# Designing a nanobody against a DUF2097 protein

The target is a DUF2097 domain-containing protein from Methanobacteriaceae.

Target sequence: MEKILKMDCDEAISYVKDNVNDYDYLELSYNRVFTPGEVISVETDHLKGKDVCNVMIQVKGDTVRNTILIDLEEVKDDLIEMRHVPKDKEEGILIEIERCEI

Starting nanobody, numbered sequentially along the chain: EVQLVESGGGLVQAGGSLRLSCAASGRTSSIIVVGWFRQAPGKERTFVARITLSSGNTYYADSVKGRFTISRDNAKNTVYLQMNSLKPEDTAIYYCAAFVREVKALLVAYWGQGTQVTVSS

Predicted structure:
């Protein structure tokens, strides 16, 4: 049984920064884009006055274009849902993302 | 379309150094990030290092931090991986990947053919 969390867009970014590790499974849903796969890296930075949260995902089952990189800060207004399965767990965490309070 | 050609692989003794090159052609202005990945026999392709072309910011896998350096020459559309203090476990086919924006915030990889690196003990 999956745990369900509700949070806003800034909390969702913080969740990824604090809880998502290499080899975890992560699904991101934003603006009709769906990216299910294994996390390769999470990189956070503060560049030119902007926060960056780059997530690299190896998309499962895709033999071509099977690795993607997404800056979550760029899409945080459009994020609607994430699903995170830590590599050492069987059950995931479904994250429903509420209106972003930019 | 983006095309990538890796070069610089070869056989080297443990403790030695190699420098890999990734030369890009085609729609090179659309490339945002270039990364290096490697695949050892019987294993999945794993991340090594990446660089953001506009800023020069870099990120490394823990297994290579302090030994490998990724760099760029934007005028030549080429990215380099300097590999120092090589170990037998670094033996792999090394691939470069160009990450190109497909839709808002989503970068998708285009892959080179790979270059073999073999580190003998």
């Amino acid at each position: 049984m999956e745990k369900i969390l509700k949070m806003d867009c800034d909390e969702a970014i913080s969740y990824v920064k604090d809880n998502v590790n290499d080899y975890d499974y992560l699904e991101l849903s934003y603006n009709r884009v769906f990216t299910p796969g294994e996390v390769i890296s999470v990189e956070t930075d503060h560049l030119k006055g902007k926060d960056v949260c780059n997530v690299m995902i190896q998309v499962k089952g895709d033999t071509v274009r099977n690795t993607i990189l997404i800056d979550l800060e760029e899409v945080k207004d459009d994020l609607i849902e994430m699903r995170h399965v830590p590599k050492d767990k069987e059950e995931g965490i479904l994250i429903e993302i509420e209106r972003c309070e930019i | 379309e983006v095309q990538l050609v890796e070069s610089g692989g070869g056989l080297v003794q443990a403790g030695g150094s190699l420098r890999l090159s990734c030369a890009a052609s085609g729609r090179t202005s659309s490339i945002i990030v270039v990364g290096w990945f490697r695949q050892a026999p019987g294993k999945e392709r794993t991340f090594v290092a990446r660089i953001t072309l506009s800023s020069g910011n870099t990120y490394y896998a823990d297994s290579v931090k302090g030994r490998f350096t990724i760099s760029r020459d934007n005028a030549k559309n080429t990215v380099y991986l300097q590999m120092n203090s090589l170990k037998p476990e670094d033996t792999a086919i090394y691939y470069c990947a160009a990450f190109v924006r497909e839709v808002k915030a989503l970068l998708v990889a285009y892959w080179g053919q790979g270059t073999q690196v073999t580190v003998s003990s």

Every structure and outcome here comes from computation, not measurement.

1. The binder's I32, in CDR1, has no lasting target contact, while K104, in CDR3, forms a salt bridge with target D78. Do I32K and K104H undermine what the starting design does well? No, they are predicted to build on it, and this design becomes the incumbent. K32 still makes no steady contact. H104 trades the salt bridge for hydrogen bonds to target Y30 and R32 and packing against target N31 and V33, which may explain the gain.

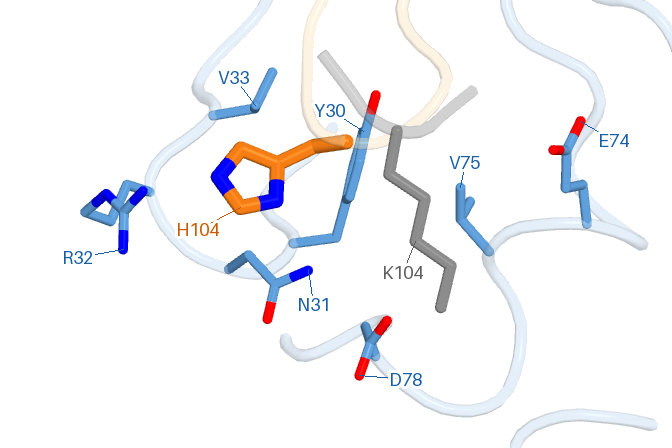
K104H near target Y30, N31, R32, V33 and D78, with the old side chain gray, the new one orange and target residues blue. Only one of the repeated predictions is pictured each time, with dashes for its possible hydrogen bonds; only those that persist from model to model count as bonds in the text.

2. In CDR3, F99 rests on target M56, T67, I68 and L69, and L107 both packs against L69 and hydrogen-bonds to it, backbone to backbone. Do F99E and L107Y make a better or a worse binder? A far worse one, by prediction, with no reliable binding arrangement. Burying glutamate's charge on a largely nonpolar patch is a likely cost.

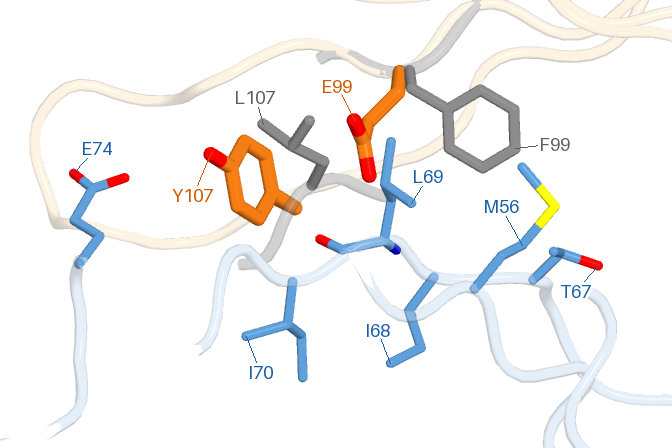
F99E and L107Y overlaid on the earlier design's pose, near target M56, T67, I68 and L69.

3. Y59, in CDR2, has no steady partner in the incumbent, whereas F99 covers the patch around target M56. Could Y59F and F99V cost the binder some grip? Yes, the predicted grip loosens greatly, and its placement becomes uncertain. Valine may be too short to cover the patch.

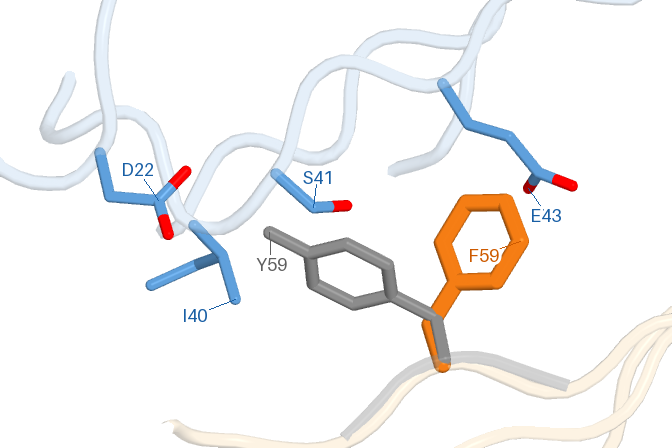
Y59F overlaid on the earlier design's pose, near target D22, I40, S41 and E43.

4. Y59 is idle, H104 engages target Y30 through V33, L106 touches target V33, I68 and I70, and L107 pairs with target L69. Are Y59F, H104I, L106F and L107A together a gain or a loss? A predicted loss. F59 meets target E43 and L47, and I104 meets Y30 and V75. The backbone bonds to target L69 and T67 pass to binder residues 106 and 108, leaving A107 only grazing the surface. CDR3 seems to slip by one residue, and R101 loses its salt bridge to target E74, plausibly contributing to the decline.

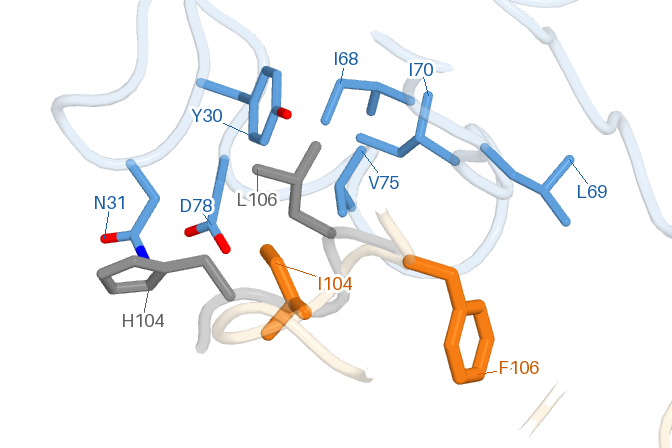
H104I and L106F near target Y30, I68, L69, I70 and V75.

5. N57, in CDR2, only brushes target L47, Y59 has no steady contact, and V108, in CDR3, skims target N66, T67 and I68. Do N57S, Y59H and V108Q undermine the incumbent? Yes, severely in the prediction, which finds no convincing way to seat the binder. Such faint original contacts do not explain the collapse.

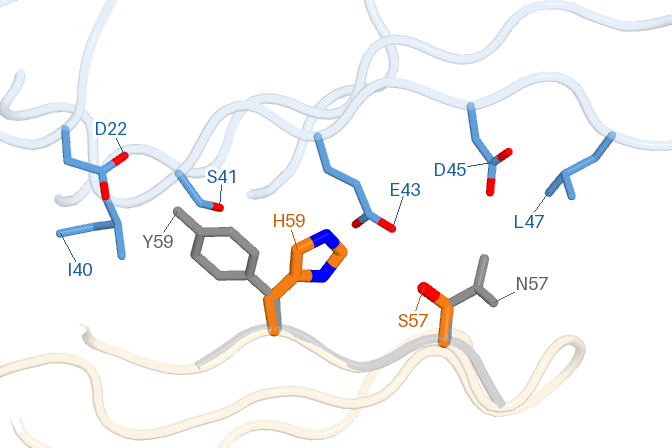
N57S and Y59H overlaid on the earlier design's pose, near target D22, E43, D45 and L47.

6. CDR3's R101 forms a salt bridge with target E74, and L107 lies against target L69. Is the binder better or worse with R101Y and L107D? It is computed to be much worse, with no dependable pose. Tyrosine cannot replace the positive charge, and aspartate puts a negative one beside a leucine, so either could be responsible.

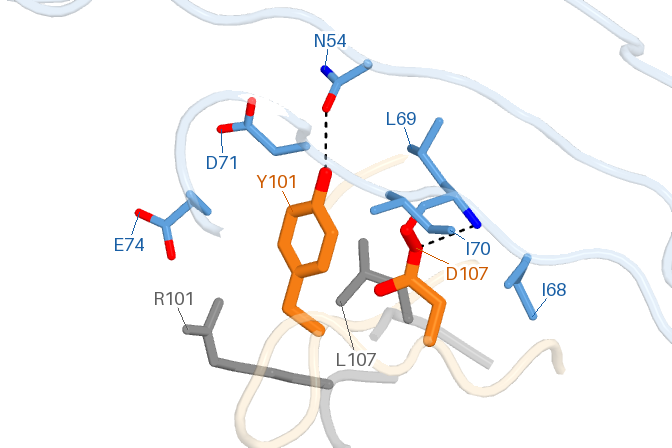
R101Y and L107D near target L69, D71 and E74.

7. N57 grazes target L47, while H104 holds the stretch from target Y30 to V33. Could N57S and H104R weaken the grip? Yes, the modelled grip loosens. S57 only skims target E43 and D45. R104 turns to target E74 and V75 and forms salt bridges with D77 and D78, while binder F99 loses target L69. Exposed salt bridges compete with water and may not repay the lost packing.

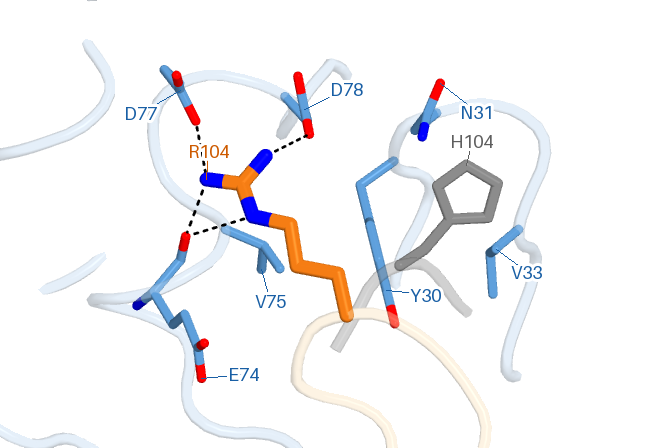
H104R near target Y30, E74, V75, D77 and D78.

8. T52, in CDR2, has no regular partner, and V108 lightly touches target N66 through I68. Do T52R and V108Q amount to a gain or a loss? Seemingly a large loss, with no trustworthy predicted pose. Arginine might crowd the interface, but the contacts leave the cause open.

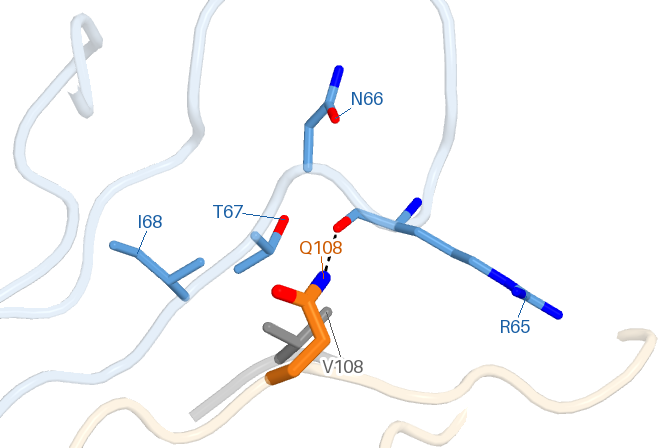
V108Q near target R65, N66, T67 and I68.

9. F99 and L107 both press on target L69, with F99 also covering M56, T67 and I68. Do F99Q and L107G undermine that arrangement? Yes, predicted binding falls sharply, and the binder has no clear placement. Polar glutamine and the absence of a side chain in glycine probably leave too little nonpolar surface here.

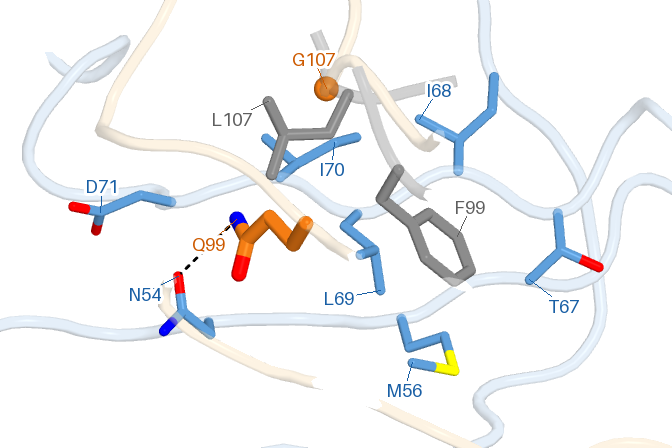
F99Q and L107G near target M56, T67, I68 and L69.

10. The binder's V33, in CDR1, shares target L69 with F99. Do V33Y and F99Y give a better or a worse binder? A much worse one is predicted, without a credible pose. Added bulk at 33 or a buried hydroxyl at 99 could disturb the fit.

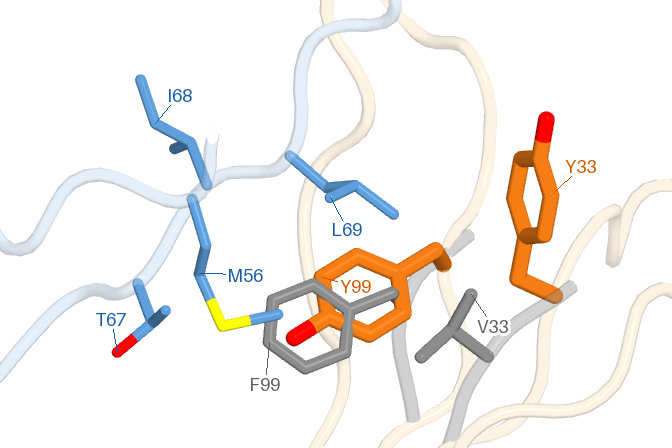
V33Y and F99Y near target M56, T67, I68 and L69.

11. L106 contacts target V33, I68 and I70, beside L107's pairing with target L69. Could L106A and L107I cost some grip? Yes, a great deal by prediction, and the pose becomes doubtful. Alanine removes packing surface, while isoleucine's branching next to the backbone may fit poorly at 107.

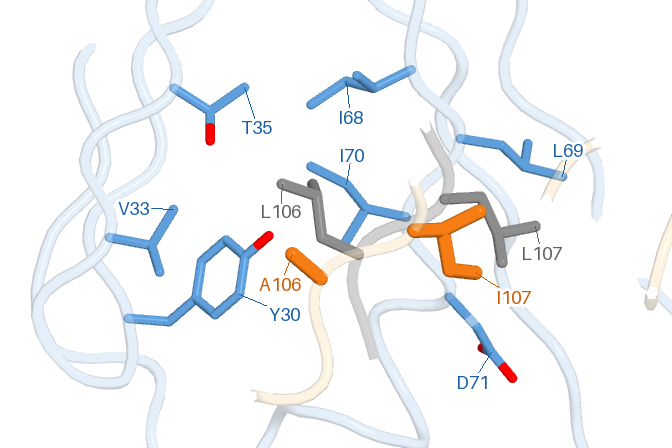
L106A and L107I near target V33, I68, L69 and I70.

12. Y59 lacks a steady partner, CDR3's A105 touches target E74, L107 pairs with target L69, and V108 skims target N66 through I68. Are Y59H, A105G, L107F and V108Q a gain or a loss? A predicted gain, giving a new incumbent. The binder shifts, and H104 releases target Y30, N31 and V33. H59 hydrogen-bonds to target D22 and the I40 backbone, while binder T52 and N57 gain hydrogen bonds to target E43. G105's backbone bonds to target D71 and E74, F107 keeps both kinds of contact with L69, and Q108 has no lasting partner. Glycine may permit a closer approach, though no substitution can be credited alone. Y59H and V108Q also appeared in design 5, so their context seems to matter.

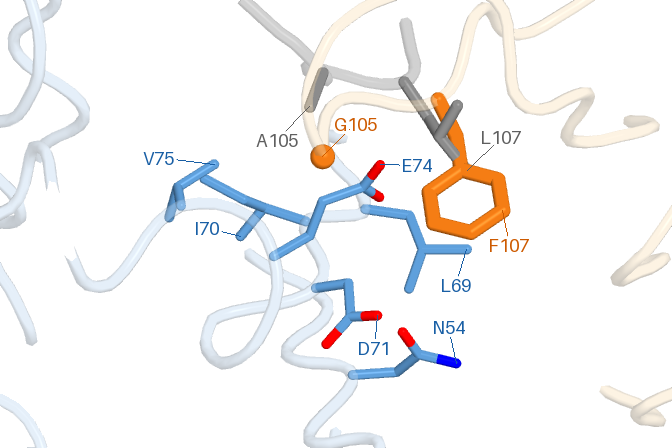
A105G and L107F near target L69, D71 and E74.

13. F99 now covers target M56, T67 and L69, while L106 only brushes target Y30, I68 and L69. Do F99L and L106I undermine the incumbent? No, they improve its predicted binding, and both carry forward. L99 adds target I68, and I106 packs against target Y30 and I70. Binder K32 reaches target L69, and framework F37 exchanges target T67 for I40 and M56, although binder D62 loses target Y23. Reshaping the side chains while keeping them nonpolar probably makes a snugger fit.

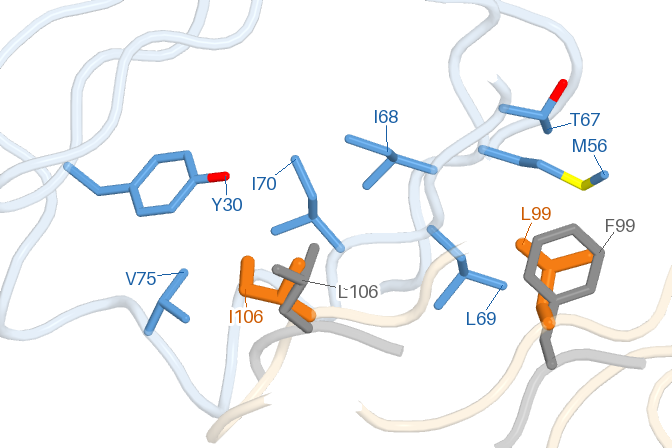
F99L and L106I near target Y30, M56, T67, I68, L69 and I70.

14. S54, in CDR2, grazes target L47, CDR3's E102 has no steady contact, and I106 rests on target Y30 and I70. Do S54L, E102V and I106V make the binder better or worse? Better, as computed, so this becomes the incumbent. L54 only brushes target L47 and K48, V102 has no steady partner, and V106 keeps just Y30. Binder F37 regains target T67, while H104 loses a hydrogen bond to target E74. These contacts hardly explain the gain, though removing a negative charge may help against an acidic target.

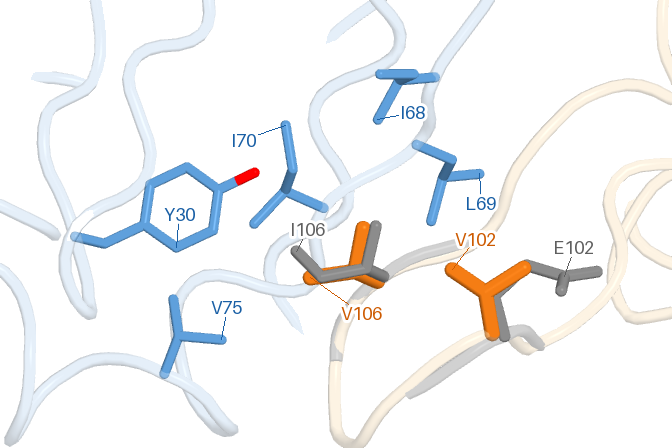
E102V and I106V near target Y30, I68, L69 and I70.

15. The binder's V33 touches target L69, T52 hydrogen-bonds to target E43, and G105's backbone bonds to target D71 and E74. Could V33M, T52R and G105V loosen the grip? Yes, drastically in the model, which cannot place the binder reliably. All three add bulk at close contacts, so crowding is plausible.

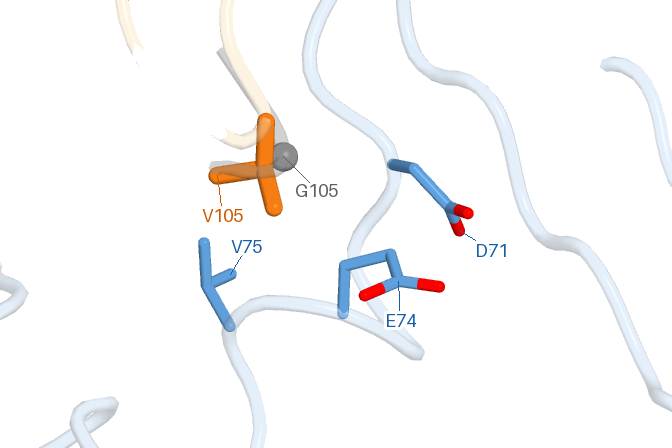
G105V near target D71, E74 and V75.

16. T52 and N57 hydrogen-bond to target E43, with N57 also bonding to D45. V106 rests on target Y30, and F107 pairs with L69. Are T52S, N57S, V106L and F107L a gain or a loss? A large predicted loss. S52 loses steady contact and S57 keeps only target D45. L106 moves to target I68 and I70, and L107 retains L69. Binder H104 and W111 gain target Y30 and R65 respectively, but K32 loses target L69 and F37 loses I40 and T67. Giving up these contacts and the E43 bonds probably outweighs the additions.

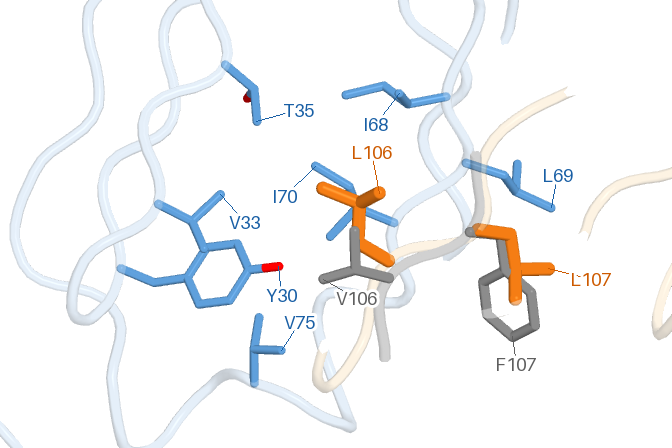
V106L and F107L near target Y30, I68, L69 and I70.

The best overall is design 14, predicted to bind far better than the starting nanobody, with a confidently modelled interface.

Final sequence: EVQLVESGGGLVQAGGSLRLSCAASGRTSSIKVVGWFRQAPGKERTFVARITLLSGNTHYADSVKGRFTISRDNAKNTVYLQMNSLKPEDTAIYYCAALVRVVHGVFQAYWGQGTQVTVSS

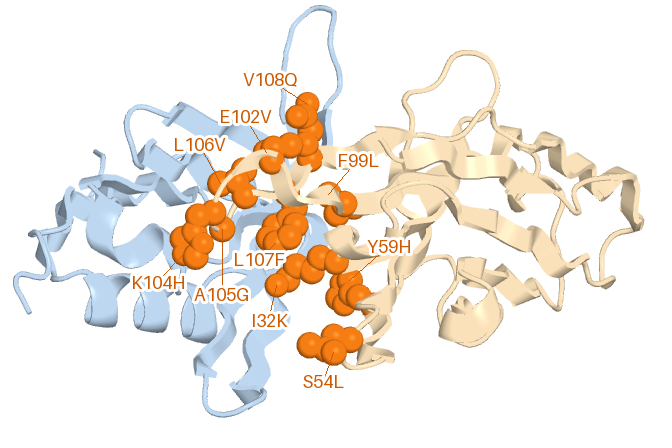
The final complex, with the target pale blue, the binder pale orange and side chains that differ from the start as orange spheres.

What, then, does this target want? The predictions favor nonpolar cover over target I40, M56 and T67 through L69, supplied by binder V33, F37, F47, L99 and F107. Leucine or phenylalanine suits both 99 and 107, and valine or isoleucine at 106 suits target Y30. The binder's backbone at 107 and 109 pairs with target L69 and T67, while glycine at 105 bonds to D71 and E74.

Around that core, the predictions favor polar partners for the target's acids: R50, T52 and N57 for E43, N57 also for D45, H59 for D22, and R101 for E74. Histidine is the preferred residue tried at 104. They disfavor designs with charged, polar or very small residues at 99 or 107, added bulk at 33, 52 or 105, or serine at 57. Every substitution came with others, so these preferences remain inferences from combinations.